# A minibinder along the strand edge of a plant leucine-rich repeat protein

One leucine sat at the centre of this site, on a strand where it offered the binder both its backbone and its side chain. It belonged to the target, a leucine-rich repeat-containing N-terminal plant-type domain-containing protein from Sapindales, possibly represented here by a single domain.

Target sequence: MSCLATLVWCFSLFSLLNSDSCFALSNETDRLALLAIKSQLQDPLGVTSSWNNSINLCQWTGVTCGHRHQRVTELDLRNQSIGGFVSPYVGNLSFLRVINLANNDFYGEIPNEAGRLFRLETLFLTNNSFSSADICPGSNPGSNPETG

Starting minibinder: MKKKLKKYRLRIYLNNKRPGSKPTIIEFVFTSGKPKDVSSEVLKIVKIFSGYLAEVYIYDPDDKTVKPYYL

Here is the predicted structure of the unmutated complex.
Amino acid sequence: MSCLATLVWCFSLFSLLNSDSCFALSNETDRLALLAIKSQLQDPLGVTSSWNNSINLCQWTGVTCGHRHQRVTELDLRNQSIGGFVSPYVGNLSFLRVINLANNDFYGEIPNEAGRLFRLETLFLTNNSFSSADICPGSNPGSNPETG
Amino acid sequence: MKKKLKKYRLRIYLNNKRPGSKPTIIEFVFTSGKPKDVSSEVLKIVKIFSGYLAEVYIYDPDDKTVKPYYL
């Protein structure tokens, strides 16, 4: 009788202690999205070398978090000689207000997933090599390159 | 080649669906031999962001002017 009551009490205390550990993972989705973005970057200068699990996400180069919620609100990688594609995972950074990728070597298309960013205020993509979809390099004579 | 490719700079203002919010500003560069391709690029961006298009401005590097663009 008393042993069972003791076990129930210990189990309840254990549950309370574990609930506090879940509190700290509010921006894990942002971390995973940025690591996926990094995997598709061509970063010869190592600008995103700080993007690793040893460093707090909000201290990553080019990354700014909100003051109250610690979610990523700004991604500023302007003028860093970065190339590659903009990852579809950018659409998972749902608190983004500002994206500045200007003056880099990005190519390809803007991913459709960027449309998930309903808080977005500013998207600067100037001075890159982004392309129109469906424009084939001039290897298809007779194609209409103007159709989108 | 009978076309000369140019870098056009677009500034697109999309109305936000939230009242009192500032428009979303998108700046984008594309390369084309035809100014008509601007409409296609603007429509793709509007579709991605599901926004209400407010204003578009184009900078033509040969003309060195910023002009409103009408779809």
């Amino acid at each position: 009788m008393s042993c069972l009551a003791t076990l129930v009490w210990c189990f309840s205390l254990f549950s309370l202690l574990n609930s506090d550990s879940c509190f700290a993972l509010s921006n894990e989705t942002d971390r995973l999205a940025l690591l996926a973005i990094k995997s598709q970057l061509q970063d010869p200068l190592g600008v995103t070398s700080s993007w690793n699990n040893s460093i707090n996400l909000c201290q990553w180069t080019g990354v700014t978090c909100g003051h109250r919620h610690q979610r990523v609100t700004e991604l500023d990688l302007r003028n860093q000689s970065i190339g590659g594609f903009v990852s579809p995972y950018v659409g998972n950074l749902s608190f983004l207000r500002v994206i500045n990728l200007a003056n880099n070597d990005f190519y390809g298309e803007i991913p459709n997933e960027a449309g998930r960013l309903f808080r977005l205020e500013t998207l600067f993509l100037t001075n890159n090599s982004f392309s129109s979809a469906d424009i084939c390099p001039g290897s298809n004579p007779g194609s209409n390159p103007e159709t989108g | 080649m009978k076309k000369k490719l140019k870098k056009y700079r677009l500034r697109i203002y999309l109305n936000n669906k939230r009242p009192g919010s500032k428009p979303t500003i998108i700046e984008f560069v594309f390369t084309s031999g035809k100014p008509k391709d601007v409409s296609s690029e603007v429509l793709k961006i509007v579709k991605i962001f599901s926004g209400y298009l407010a204003e578009v401005y184009i900078y033509d590097p040969d003309d060195k002017t910023v002009k409103p663009y009408y779809l």

All structures and outcomes were computed, so prediction rather than experiment decided how each mutation fared.

That leucine was Leu123. The binder's second strand paired with the backbone of target Glu121, Leu123 and Leu125, while binder Ile48 and Phe49 covered a neighbouring patch around target Ile110 and Ala114. Each trial was built on and compared with the parent sequence, the best design up to that point.

## The paired strand

The first trial changed binder Val29 to Thr, and the modelled interaction got much stronger. Threonine kept valine's branched shape and its contact with target Thr126, and added a hydrogen bond to the Asn127 backbone. Binder Lys7 also gained one to Asn127, suggesting that this polar loop favored polar partners. Thr29 was carried forward.

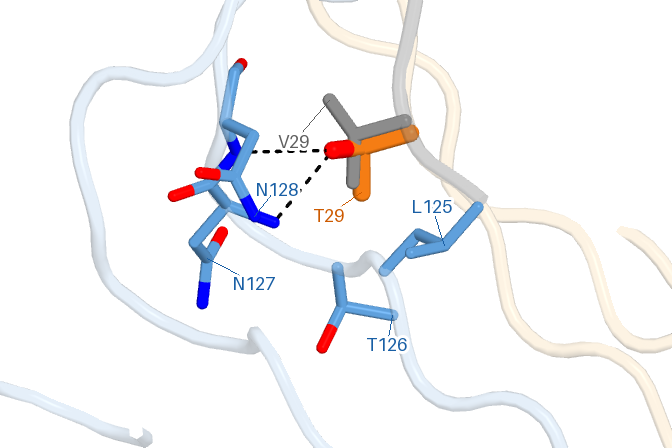
Val29 to Thr, with the old side chain gray, the new one orange, and target Leu125, Thr126, Asn127 and Asn128 blue. Throughout, dashed lines are the polar contacts of just the one model drawn; the text counts only contacts that most of the models share.

Next door, binder Phe30 to His was predicted to be neutral. The more polar ring gave up contact with target Ser131, and binder Phe28 lost target Ile110 and Phe130. The contacts did not explain why these losses were tolerated, and Phe30 stayed.

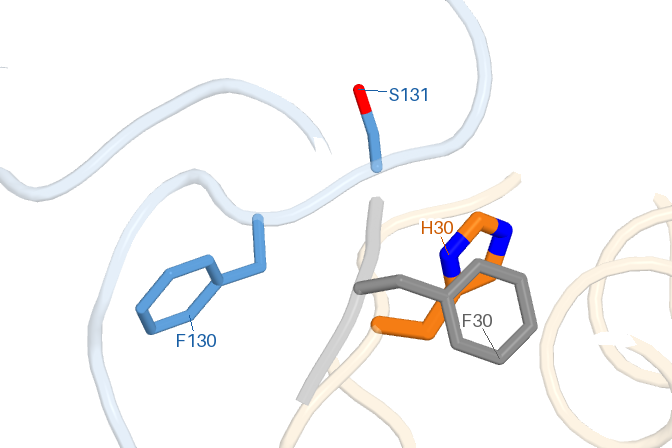
Phe30 to His beside target Phe130 and Ser131.

At the strand's other end, binder Thr24 to His left expected affinity about the same. Histidine preserved the packing and hydrogen bond with target Leu120 and reached Phe118, as did binder Asn16 and Arg18. This wider rim apparently added little, and the mutation was not kept.

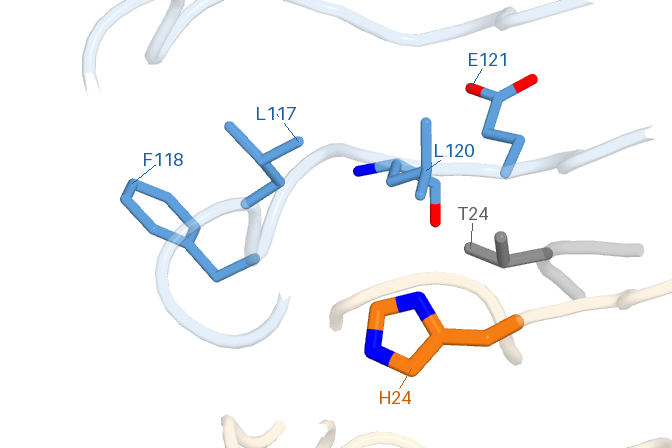
Thr24 to His near target Phe118, Leu120 and Glu121.

Binder Ile26 to Tyr made a far poorer predicted binder. Isoleucine had rested against target Leu123, whereas the variant could not be placed reliably. A long ring with a polar tip may have been too much to fit beside the paired backbones.

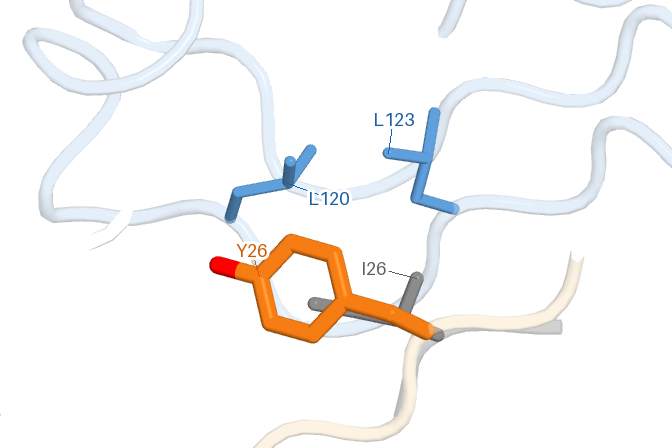
Ile26 to Tyr with target Leu120 and Leu123.

## The helix end and the neighbouring strand

Shortening binder Ile48 to Ala, at the end of the helix, was predicted to be deleterious. Isoleucine had touched target Ile110, Asn112 and Ala114. Alanine kept only Asn112, and binder Phe28 also lost Ile110. A new backbone hydrogen bond with target Gly115 seemingly could not replace the nonpolar packing.

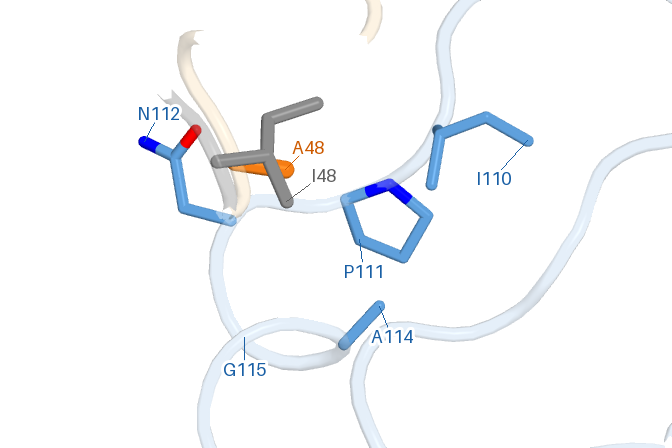
Ile48 to Ala among target Ile110, Asn112, Ala114 and Gly115.

A trial combining binder Pro19 to Lys, Ile48 to Val and Pro68 to Val left the modelled interaction essentially unchanged and was not retained. Valine held target Asn112 and Ala114 and exchanged Ile110 for Pro111. Positions 19, in a loop, and 68, in the fourth strand, made no lasting target contact before or after.

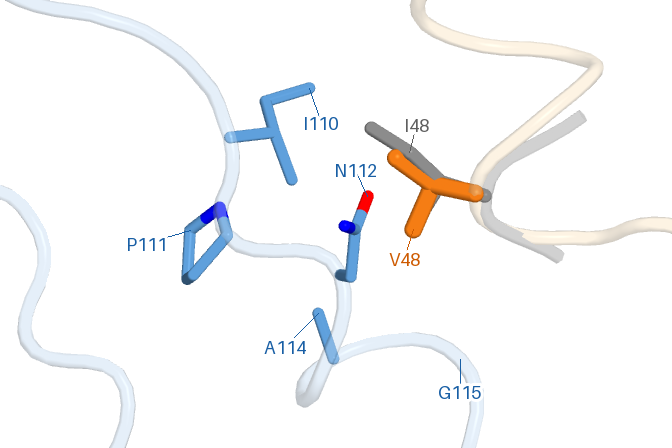
Ile48 to Val with target Ile110, Pro111, Asn112 and Ala114.

On the strand, binder Ile26 to Val was predicted to be neutral. Valine still reached target Leu123, so isoleucine's extra carbon appeared dispensable. The parent sequence stood.

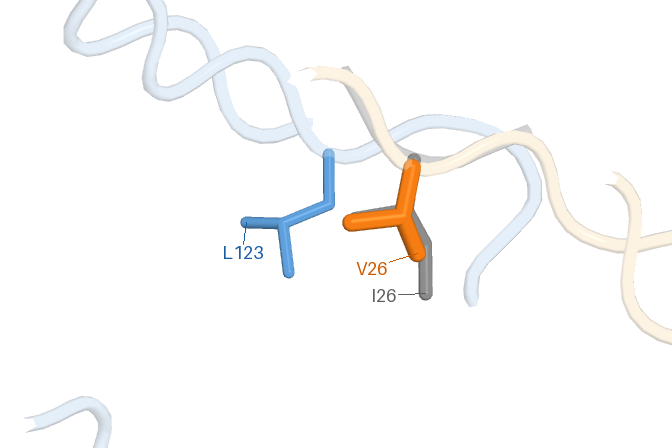
Ile26 to Val beside target Leu123.

Enlarging binder Ile48 to Phe was expected to reduce affinity sharply. The ring contacted target Ile110 and Asn112 but lost Ala114. Taken with the alanine result, this suggested a patch shaped for a medium, branched side chain.

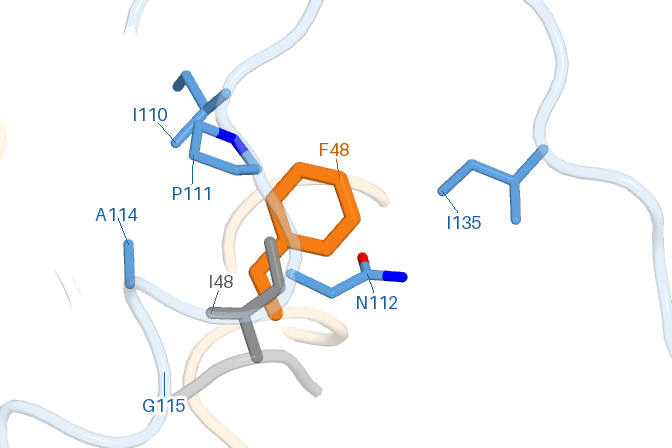
Ile48 to Phe near target Ile110, Asn112 and Ala114.

Binder Ile25 to Leu gave a comparable predicted binder and was not adopted. Backbone hydrogen bonds with target Glu121 and Leu123 persisted, and leucine added a contact with Phe124. This position probably contributed mostly through its main chain.

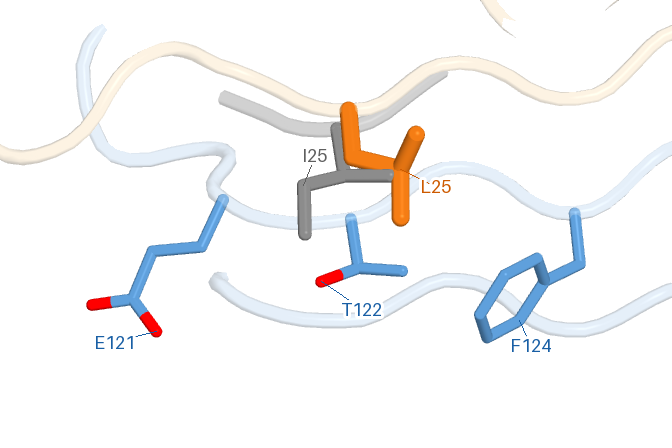
Ile25 to Leu alongside target Glu121, Thr122 and Phe124.

With binder Thr24 to Ser, Ile25 to Val and Phe49 to Tyr together, the modelled interaction got much weaker, and no dependable arrangement emerged. Phe49, in the loop after the helix, had nestled among target Ala114, Gly115, Leu120 and Leu123. Burying a hydroxyl there could have been costly, but the two trimmed strand residues might also have been responsible.

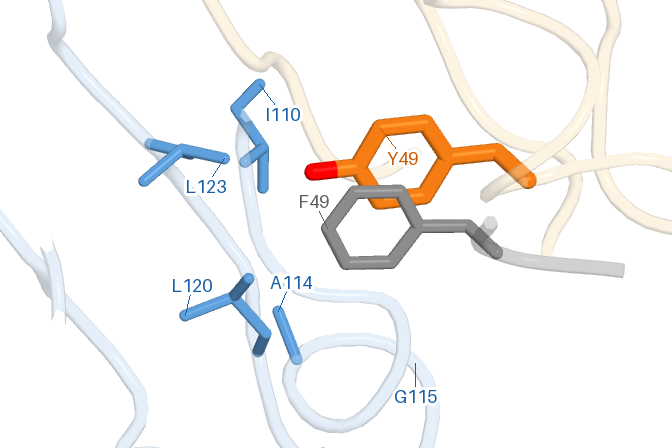
Phe49 to Tyr, overlaid on the earlier design's pose, with target Ala114, Gly115, Leu120 and Leu123.

Binder Ile26 to Val, Leu43 to Lys and Ile48 to Val were jointly expected to enhance affinity, and all entered the parent sequence. Val26 kept target Leu123, and Val48 added Pro111 to isoleucine's contacts, although binder Phe49 lost target Ala114 and Leu120. Helix position 43 stayed off the interface, where lysine may have suited solvent better. Both valines had appeared in neutral trials, but Lys43 was never tested alone, so the credit belonged to the set.

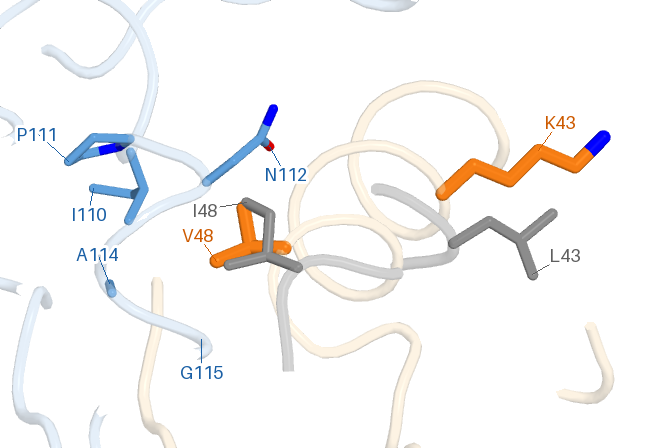
Ile48 to Val and Leu43 to Lys, with target Ile110, Pro111, Asn112 and Ala114.

## The hydrophobic face and its rim

Changing binder Phe28 to Ile weakened the modelled interaction. Isoleucine retained target Leu125 and Phe130 and even added Ile110, so the contacts alone did not account for the decline.

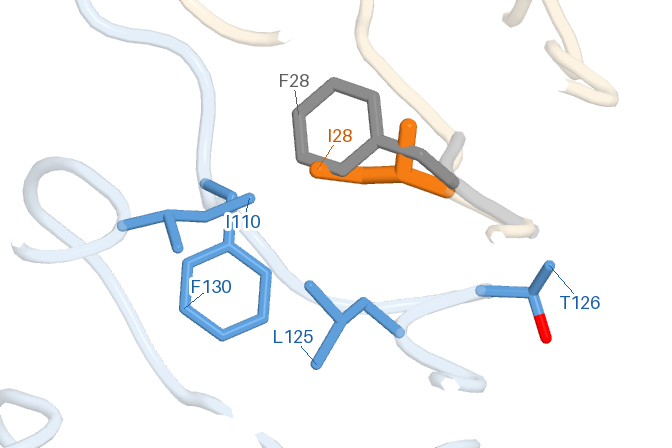
Phe28 to Ile facing target Ile110, Leu125 and Phe130.

On the helix, binder Lys44 to Tyr was predicted to be deleterious. Tyrosine lay against target Glu109 and Ile110 and hydrogen-bonded to the latter's backbone, but lysine's salt bridge with Glu109 was gone. Binder Val48 also lost target Ile110, Pro111 and Ala114. Either the missing charge or the disturbed packing could have mattered.

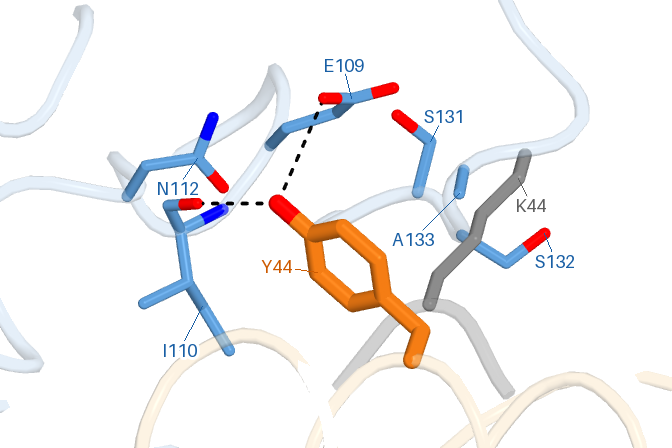
Lys44 to Tyr near target Glu109, Ile110 and Asn112.

Binder Thr24 to Ile, Val38 to Phe and Ser50 to Pro produced a poorer predicted binder. Ile24 still touched target Leu120 but lacked threonine's hydrogen bond. Binder Phe49 regained Leu120, while Phe28 lost target Phe130. Neither helix position 38 nor loop position 50 engaged the target, though proline might have strained the loop.

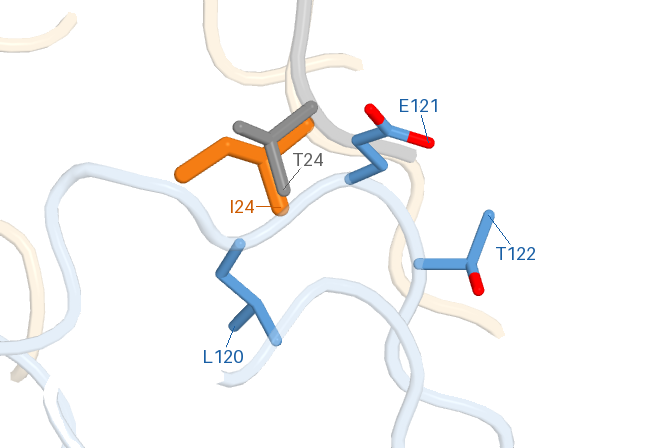
Thr24 to Ile beside target Leu120, Glu121 and Thr122.

Binder Thr24 to Ile, Phe28 to Ile and Val38 to Phe produced a better predicted binder, which became the parent sequence. Ile24 contacted target Leu120, Ile28 held Leu125 and Phe130, and binder Phe49 recovered Ala114 and Leu120. Phe38 remained off the interface. Since Ile28 alone had been unfavorable, context mattered: perhaps a larger residue at 38 complemented a smaller one at 28 within the binder.

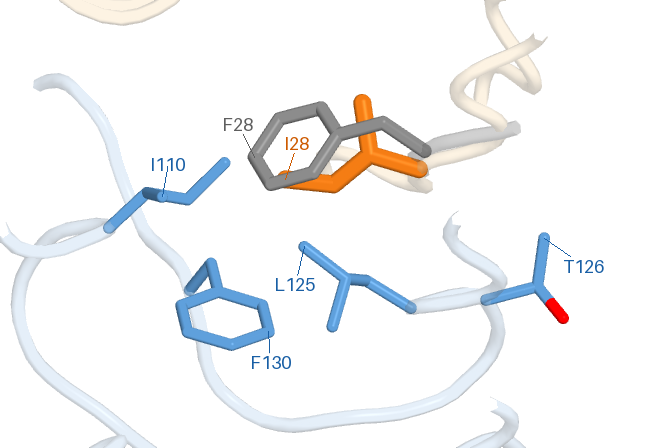
Phe28 to Ile with target Ile110, Leu125, Thr126 and Phe130.

## The polar flanks

Binder Ile25 to Gly, Thr29 to Gln and Ser40 to Leu were expected to reduce affinity greatly. The binder shifted, Gln29 bonded to target Asn127 without threonine's link to its backbone, and binder Lys7 lost its own bond there. Gly25 kept the strand pairing, although glycine often destabilizes strands, and Leu40 made no steady target contact. No single cause could be isolated.

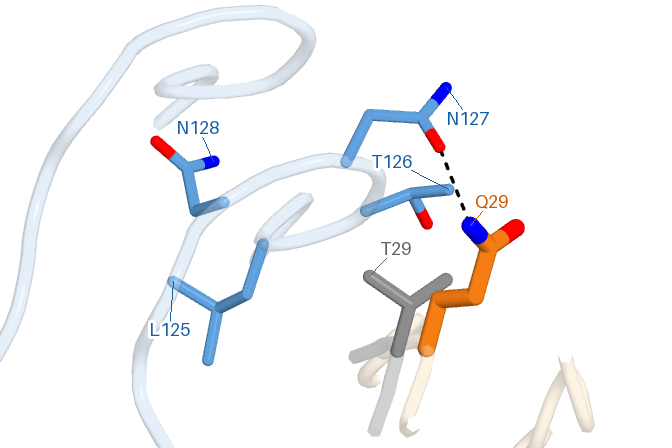
Thr29 to Gln near target Thr126, Asn127 and Asn128.

After binder Ile25 to Asn, Thr29 to Asn and Glu41 to Phe, the modelled interaction got weaker. Strand pairing survived, and Asn29 kept the bond to the target Asn127 backbone while adding another to that residue. Position 41 went from grazing target Ser131 and Ser132 to lying against Leu125. The binder again shifted, and asparagine's poor strand propensity may have outweighed the added contacts.

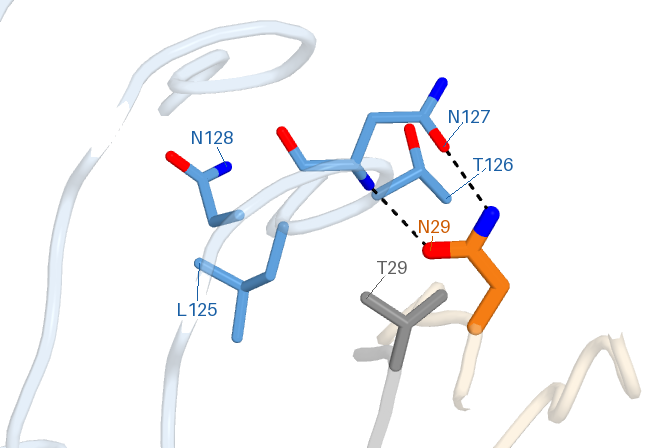
Thr29 to Asn beside target Thr126, Asn127 and Asn128.

Binder Arg9 to Glu, Phe38 to Ile and Lys44 to Arg were predicted to be strongly deleterious. Arg44 preserved the salt bridge with target Glu109, but Glu9, on the first strand, lost arginine's contact with target Thr126. The charge reversal or altered internal packing at 38 seemed likelier causes, though neither was tested separately.

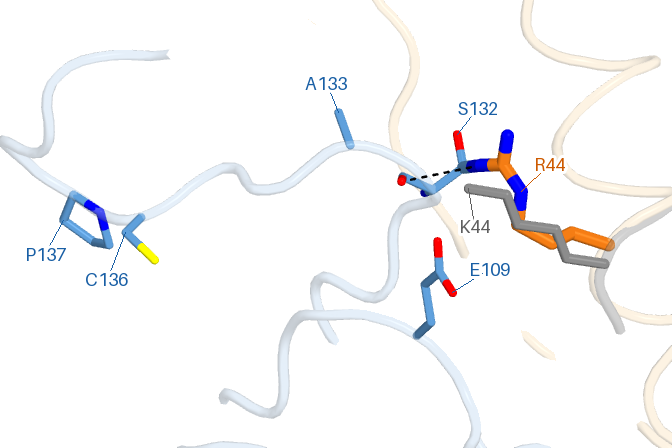
Lys44 to Arg with target Glu109, Ser132 and Ala133.

## The whole interface

The best design carried Thr24 to Ile, Ile26 to Val, Phe28 to Ile, Val29 to Thr, Val38 to Phe, Leu43 to Lys and Ile48 to Val. It was a far better predicted binder than the start, with a confidently modelled interface.

Final sequence: MKKKLKKYRLRIYLNNKRPGSKPIIVEITFTSGKPKDFSSEVKKIVKVFSGYLAEVYIYDPDDKTVKPYYL

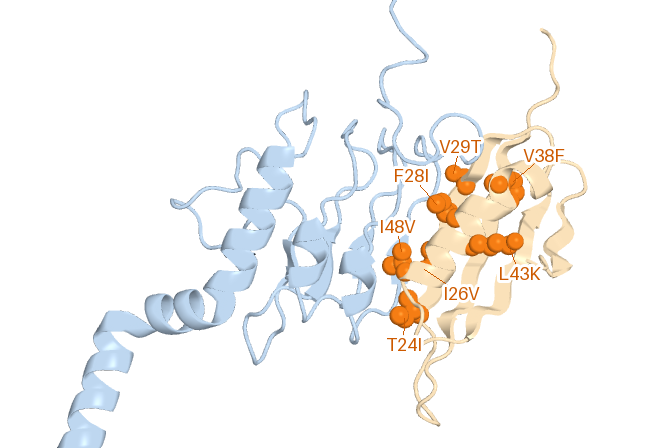
The final complex, with the target pale blue, the binder pale orange and side chains differing from the start as orange spheres.

The predictions favored a binder strand paired through positions 25 and 27 with target Glu121, Leu123 and Leu125. Along it, they favored isoleucine or valine at 26 against Leu123, a hydrophobic residue at 28 against Leu125 and Phe130, and threonine at 29 for the Asn127 backbone. Isoleucines at 24 and 28 were favored only together and alongside Phe38. Beside the strand, the preferred binder had a positive charge at 44 for target Glu109, a medium branched residue at 48 for the Ile110 patch, and Phe49 over Ala114 and Leu120, while its Lys7 and Arg9 met the Thr126 and Asn127 loop.

The predictions disfavored tyrosine at binder positions 26 and 44, and both alanine and phenylalanine at 48. Less certainly, because they came in combinations, they also disfavored Glu9, Tyr49, Pro50, and glycine or asparagine at 25.